# A helical minibinder against a VapC45 PIN-like domain

The starting design was a 91-residue minibinder that rested its second and third helices against the VapC45 PIN-like domain-containing protein from Actinomycetota. All structures and binding effects described here were computed, and none was measured.

Target sequence: MIFVDASVPRSVAAEIKKARSKTVWIGDVFPLDTKDTVWLAEAGRQGWLVITRDKKIRKRPGERRVITESGAGCFVLVYREDLKKSEIAEMILSFLEEMESLFERTPRPFIYTVTKNGDFKQYRL

Starting design: QGGSGSERRIMRLIERALRRIYEKFIDALEEEEMSPDEVLEAASAELKALYRRFYEEVRRNSDRLLQYMFREIVRAYLEIQDEVERKRREQ

Co-folded model of the target and the binder:
Amino acid sequence: MIFVDASVPRSVAAEIKKARSKTVWIGDVFPLDTKDTVWLAEAGRQGWLVITRDKKIRKRPGERRVITESGAGCFVLVYREDLKKSEIAEMILSFLEEMESLFERTPRPFIYTVTKNGDFKQYRL
Amino acid sequence: QGGSGSERRIMRLIERALRRIYEKFIDALEEEEMSPDEVLEAASAELKALYRRFYEEVRRNSDRLLQYMFREIVRAYLEIQDEVERKRREQ
């Protein structure tokens, strides 16, 4: 199951869902003011593949602790702010199989960054 | 699996609320009282309202109950979405 947080446009999550039926955008099921620590904790416990653009989850002590303790597996998208929504969707779809492969092979917890060029780098927790 | 009577009672309340949401919107979809898009928007709104209704009580109760509620809300949305897609294909 792919879980897309609010930092990724809803329309981009809709494109991902066309390729993977088990895809949820957080704003479709939970209030957008749901704290990051709450939904990250549950995503880790449920074993959801997290896609986010929120670079700060790597650095905020509370979010880092929750990712570590819950066993979350997160992919942080690194792209320029002027990238169009269709281009963001194309980027994610281009690397979705690799994200899924890494999610299965990488012991959780983990954070990977993913660039537009397909460079995956594991952030040290 | 153990759990307090309070935990089991809250689980049953959540289950019933989710069932009512599912049945309401599937009926509205099949009776064509709402379009597929209207069903998804309304279901999204009611699922978020359900989360707000139960969150504080659930959070104070147990992590297991919070996991249950999150999982079941996501499941309910996906099931409604599957029915919406089925209806779209019929048209």

The binder's helix 2 ran along the target's Gly27–Pro31 stretch, with the binder's Ser44 and Lys48 hydrogen-bonding to its backbone. From helix 3, Phe70 lay against the target's Phe30, Val38, Trp39 and Glu42, while Val74 met the target's Phe30 and Trp48. At the edges, the binder's Glu41 and Asp63 formed salt bridges with the target's Arg10 and Arg45, respectively.

Each variant carried two swaps in the binder and was compared with the template, the best design up to that point.

## The surface around the target's Phe30

For L66K+F70Y, the model expected binding to fall sharply. Both swaps lay in helix 3. Leu66 had only grazed the target's Glu42, and the lysine replacing it brought a positive charge close to the target's Arg45. Tyr70 still met the target's Phe30 and Glu42 but lost Val38 and Trp39, and the binder's Lys48 slipped off the target's Val29. Charge repulsion and a hydroxyl group in a largely nonpolar site could each have contributed.

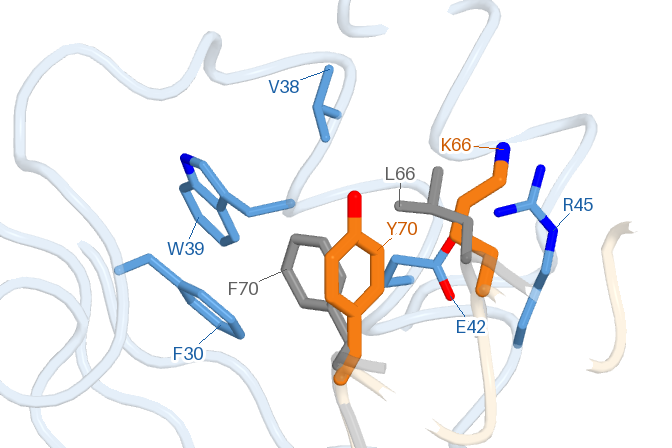
F70Y and L66K beside the target's Phe30, Val38, Trp39, Glu42 and Arg45, with old side chains in gray, new ones in orange and target residues in blue. Only one of the repeated predictions is pictured each time, with dashes for its possible hydrogen bonds; the description keeps to bonds found in a majority of the models.

With E41W+K48V in place, predicted binding fell steeply. On helix 2, Trp41 could lean on the target's Arg10 but could not replace the glutamate's salt bridge. Val48 kept the lysine's packing against the target's Val29, Phe30 and Pro31, yet had no amino group to donate to the Gly27 backbone. Each swap thus gave up a polar link, which probably explained the loss.

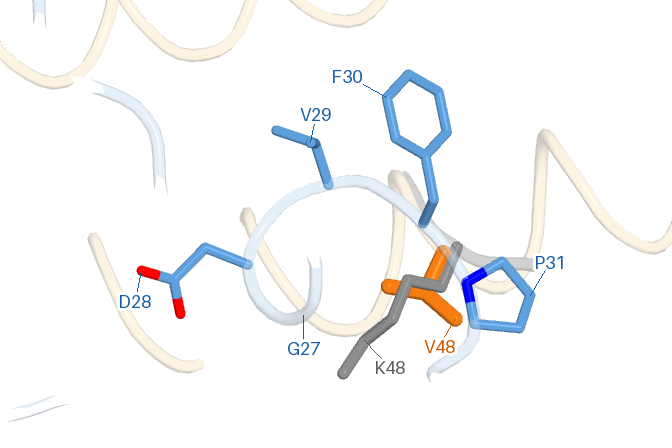
K48V beside the target's Gly27–Pro31 stretch.

The L47Q+L78I variant was predicted to be a much weaker binder than the template. Leu47 on helix 2 had brushed the target's Val29, and Leu78 on helix 3 had rested on its Val24. The variant could not be placed reliably on the target, so its contacts were unknown. A polar glutamine may have suited the nonpolar surroundings poorly, and isoleucine, which branches nearer the backbone, is less comfortable in a helix than leucine.

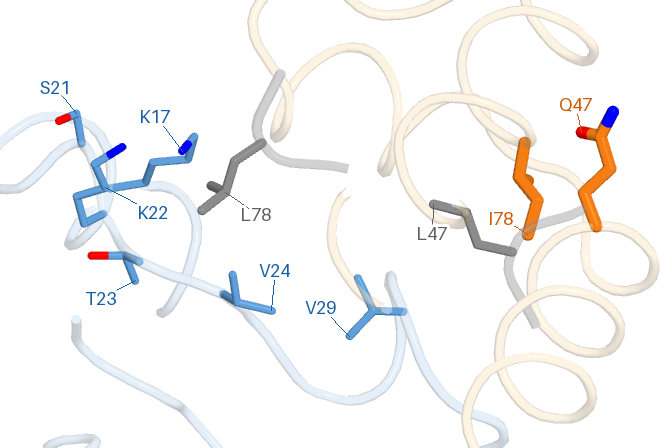
L78I and L47Q, laid onto the template's pose, near the target's Lys17, Ser21–Val24 and Val29.

The S44T+F70V variant looked like a far worse binder in the model. Thr44 on helix 2 preserved the serine's hydrogen bond to the backbone of the target's Asp28 and added some packing there. Val70 retained the target's Phe30 and Glu42 but no longer reached Val38 or Trp39. The binder's Leu66 and Arg71 picked up contacts with the target's Val38 and Glu42, respectively, apparently too little to make up for the missing ring.

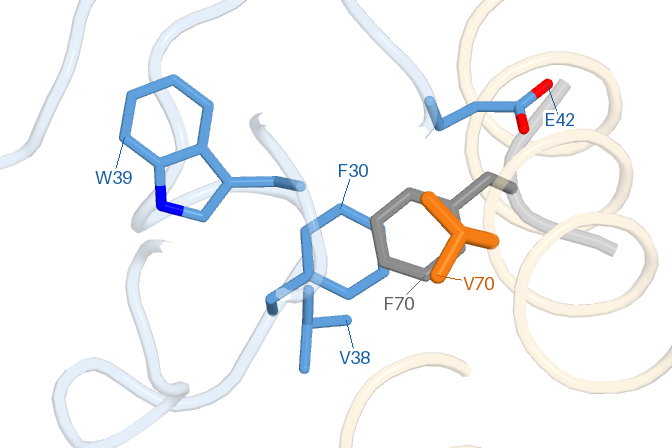
F70V with the target's Phe30, Val38, Trp39 and Glu42.

Computed binding, given F70Y+Y77K, dropped heavily. Besides adding a hydroxyl at position 70, this pair put a flexible, charged chain on helix 3 where Tyr77 had covered the target's Asp28 and Val29. No dependable pose emerged, and the loss could not be traced to either swap.

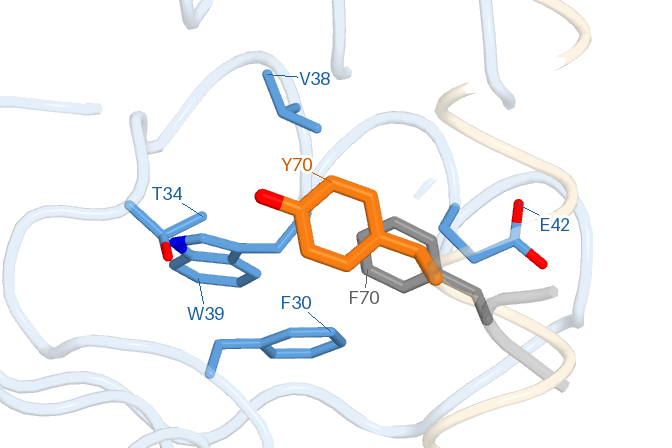
F70Y among the target's Phe30, Thr34, Val38, Trp39 and Glu42.

For L47N+R71K, the model expected a large fall in binding. Asparagine placed a short polar group on helix 2 near the target's Val29, while lysine kept the charge of helix 3's Arg71 but lacked the flat guanidinium group of a residue that had lain against the target's Gln46. The binding mode was again uncertain. Both polar replacements of Leu47 had accompanied large losses, which hinted that even this lightly engaged leucine mattered, perhaps in holding the binder's helices together.

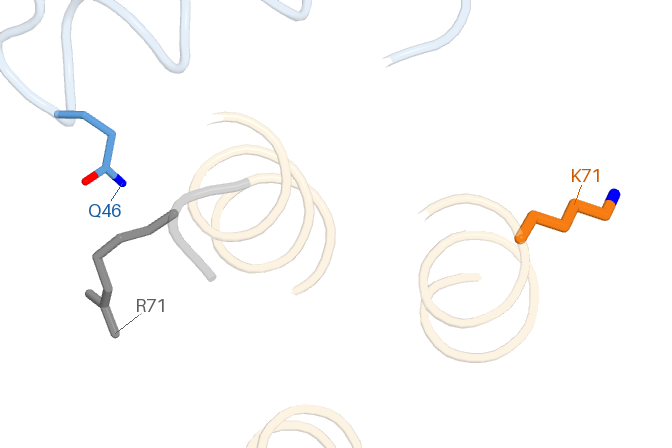
R71K, laid onto the template's pose, beside the target's Gln46.

## From the target's strands to its Val38 helix

With S44Q+V74M in place, predicted binding rose greatly. Val74 on helix 3 had touched the target's Phe30 and Trp48; the longer, pliable methionine kept both and extended to Phe3 and Val24 on the target's strands. Gln44 on helix 2 exchanged the serine's hydrogen bond for packing against the target's Asp28.

The surrounding contacts shifted too. The binder's Lys48 gained a backbone-to-backbone hydrogen bond with the target's Val29, Leu66 met the target's Val38, and Phe70 reached its Thr34. Meanwhile the binder's Gln67, Tyr77 and Leu78 let go of the target's Arg45, Asp28 and Val24, respectively. Fuller coverage of the hydrophobic patch was a plausible cause of the gain, although neither swap was tested alone. This variant became the template.

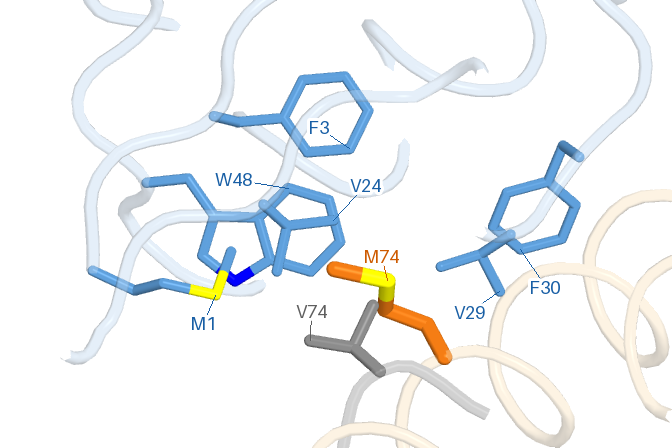
V74M with the target's Met1, Phe3, Val24, Val29, Phe30 and Trp48.

The Y51F+Q67A variant was computed to bind much more weakly than the new template. Phe51 on helix 2 held the tyrosine's contacts with the target's Phe30 and Pro31 and added Thr34. On helix 3, Gln67 had been hydrogen-bonding to the backbone of the target's Val38, whereas alanine only skimmed the target's Glu42 and Arg45. The backbone bond between the binder's Lys48 and the target's Val29 also vanished. The space left at position 67 seemed the likelier problem, though the lost tyrosine hydroxyl could have mattered as well.

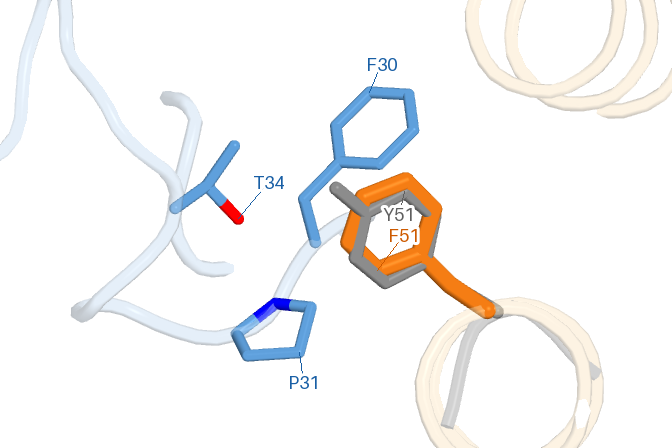
Y51F against the target's Phe30, Pro31 and Thr34.

The Q67I+Q81D variant, altered only in helix 3, looked like a better binder than the template in the model. Isoleucine also gave up the hydrogen bond at position 67, but unlike alanine it packed against the target's Val38 and Ala41, suggesting that nonpolar bulk could stand in for that bond. Gln81 had by then been only loosely associated with the target's Lys17 and Ser21–Thr23, and aspartate formed a salt bridge with Lys17. The binder's Phe70 also reached the target's Phe3, and Arg71 paired with the target's Glu42. Both swaps were carried forward in the template.

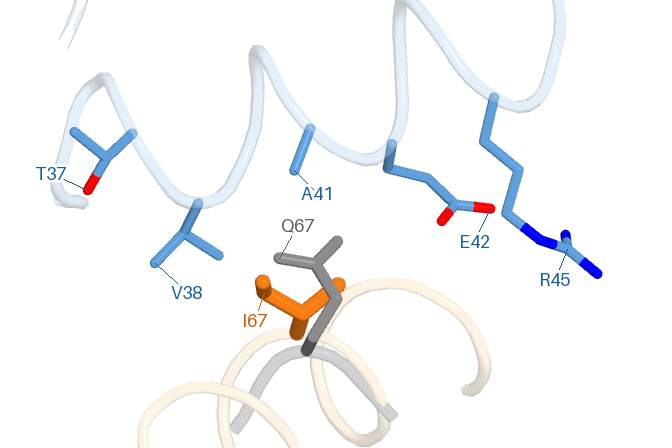
Q67I beside the target's Thr37, Val38, Ala41, Glu42 and Arg45.

Predicted binding, given F70Y+D81A, dropped sharply. The template's Phe70 was by now surrounded by the target's Phe3, Phe30, Thr34, Val38, Trp39, Glu42 and Trp48, an enclosure that may have left little room for a hydroxyl. Alanine at position 81 removed the charge that paired with the target's Lys17. The model found no convincing placement for this variant, so these explanations remained conjecture.

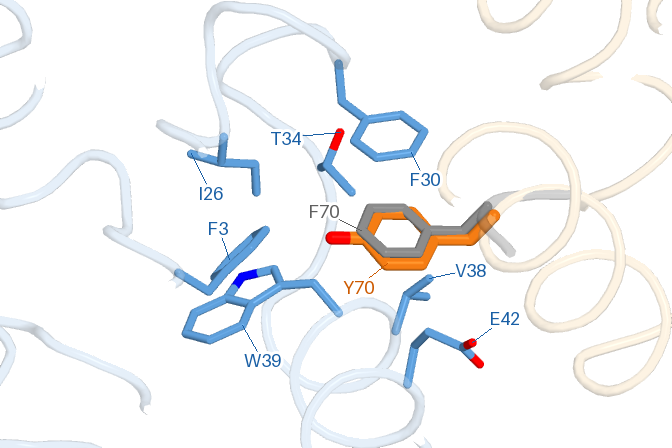
F70Y with the target's Phe3, Ile26, Phe30, Thr34, Val38, Trp39 and Glu42.

## The Gly27–Pro31 stretch and the binder's other faces

For K48R+M69L, the model expected binding to hold. Lys48 on helix 2 had bonded to the backbone of the target's Gly27 and lain along Val29, Phe30 and Pro31. Arginine bonded to the target's Asp28 backbone instead and packed along Asp28, Val29 and Phe30. One long, positively charged hydrogen-bond donor could apparently substitute for another. Position 69 on helix 3 had no lasting target contact with either side chain, and the template was kept.

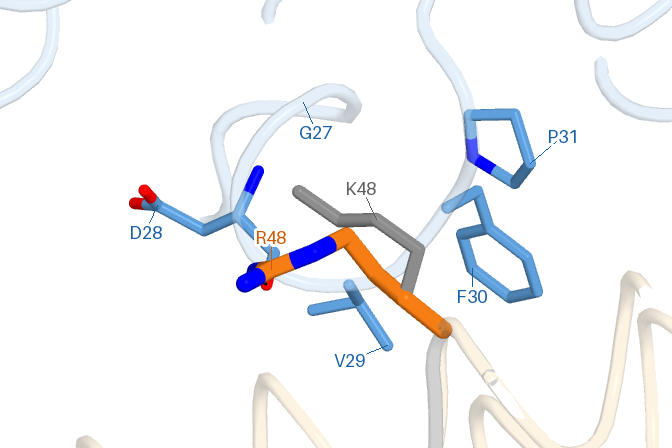
K48R along the target's Gly27–Pro31 stretch.

With F54L+R75K in place, computed binding stayed about level. Neither position 54 on helix 2 nor position 75 on helix 3 engaged the target consistently, before or after. The swaps preserved nonpolar character and positive charge, respectively, which probably left the interface undisturbed.

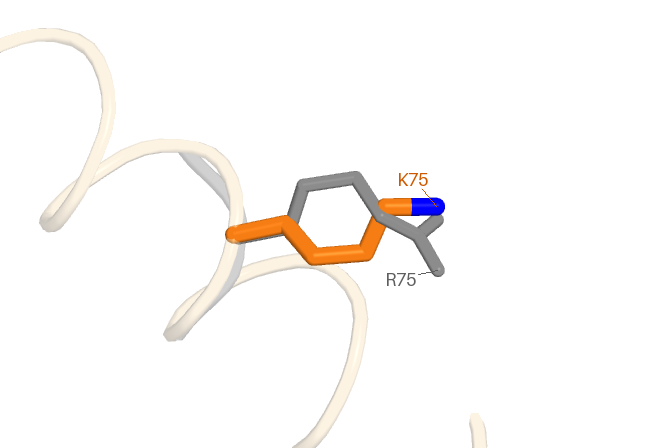
R75K, with no target residue near enough to be drawn.

The I10L+K48R variant was essentially no different from the template in predicted binding. Position 10 on helix 1 stayed clear of the target. Arg48 repeated its hydrogen bond to the target's Asp28 backbone and its packing along Asp28–Phe30, this time with a backbone-to-backbone bond to the target's Val29. The result supported arginine as an equivalent of lysine here, and the template kept Lys48.

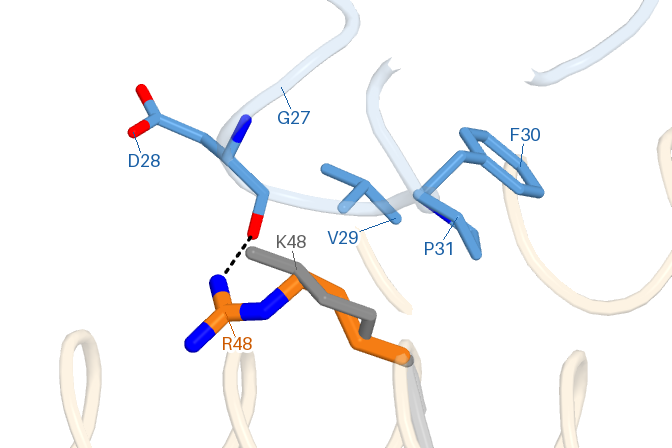
K48R near the target's Gly27, Asp28, Val29, Phe30 and Pro31.

The Q44H+Y51Q variant looked like a much worse binder in the calculations. On helix 2, histidine replaced the glutamine resting on the target's Asp28, and glutamine replaced the ring covering the target's Phe30 and Pro31. Aromatic rings pack well against both phenylalanine and proline, so losing Tyr51 was a reasonable suspect, but no trustworthy pose was available to check this.

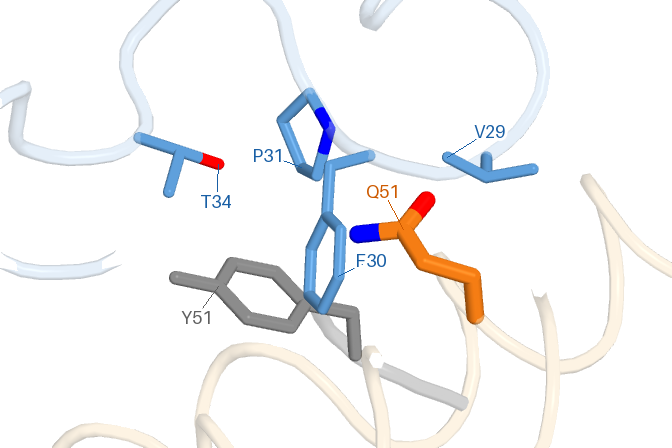
Y51Q beside the target's Val29, Phe30, Pro31 and Thr34.

## The pocket lined by the target's Phe3, Trp39 and Trp48

Modelled binding, given Q44I+F70Y, dropped far below the template's. Ile44 packed against the target's Asp28, as glutamine had. Tyr70 kept the target's Phe30, Thr34 and Val38 but lost Phe3, Trp39, Glu42 and Trp48. The binder's Lys48 also left the target's Val29–Pro31 for Asp28. New contacts from the binder's Glu41 and Met74, to the target's Arg10 and Glu42 respectively, did not compensate. The pattern suggested that tyrosine could not settle as deeply as phenylalanine.

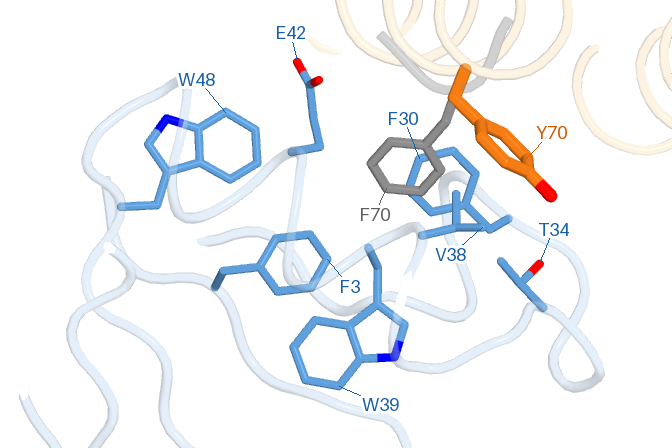
F70Y with the target's Phe3, Phe30, Thr34, Val38, Trp39, Glu42 and Trp48.

For F70V+D81L, the model expected binding to fall steeply. Val70 touched the target's Phe30, Val38 and Glu42 but fell short of Phe3, Thr34, Trp39 and Trp48. Leu81 lost the salt bridge to the target's Lys17 and merely grazed its Ser21. Helix 3 had thus given up both central packing and a charge pair, and either could have been costly.

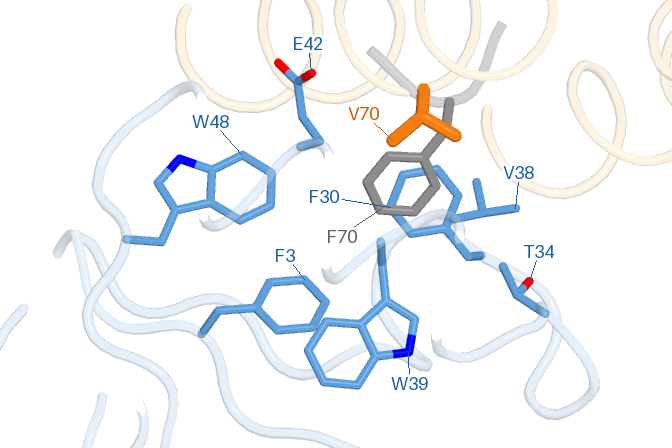
F70V among the target's Phe3, Phe30, Thr34, Val38, Trp39, Glu42 and Trp48.

## The interface as a whole

The best design carried S44Q+Q67I+V74M+Q81D. It was predicted to bind far better than the starting design, and its interface was modelled with confidence.

Final design: QGGSGSERRIMRLIERALRRIYEKFIDALEEEEMSPDEVLEAAQAELKALYRRFYEEVRRNSDRLLIYMFREIMRAYLEIDDEVERKRREQ

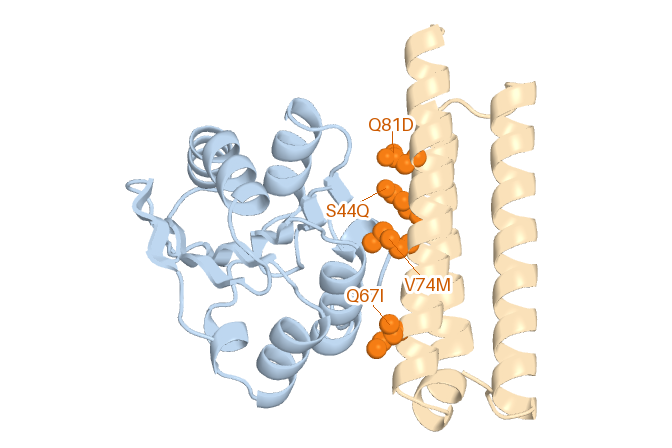
The final complex, with the target in pale blue, the binder in pale orange and the side chains that differ from the start as orange spheres.

The predictions favored a nonpolar center on helix 3: phenylalanine at binder position 70 amid the target's aromatic residues, a long hydrophobic chain such as methionine at 74 reaching the target's Phe3 and Val24, and isoleucine at 67 against its Val38 and Ala41. On helix 2 they favored lysine or arginine at 48 to bond to the target's backbone, a ring at 51 over the target's Phe30 and Pro31, leucine at 47, and glutamine at 44 against the target's Asp28. At the rim, complementary charges fitted well, with the binder's Asp81, Asp82 and Arg71 pairing with the target's Lys17, Lys22 and Glu42, respectively.

Because swaps always came in pairs, the evidence on any single position was indirect. The most consistent warning was against tyrosine or valine at binder position 70, which always accompanied a large predicted loss. The predictions also argued against polar residues at 47, short side chains at 48 or 67, a positive charge at 66 near the target's Arg45, and removal of the acid at 81. Conservative swaps away from the interface made little predicted difference.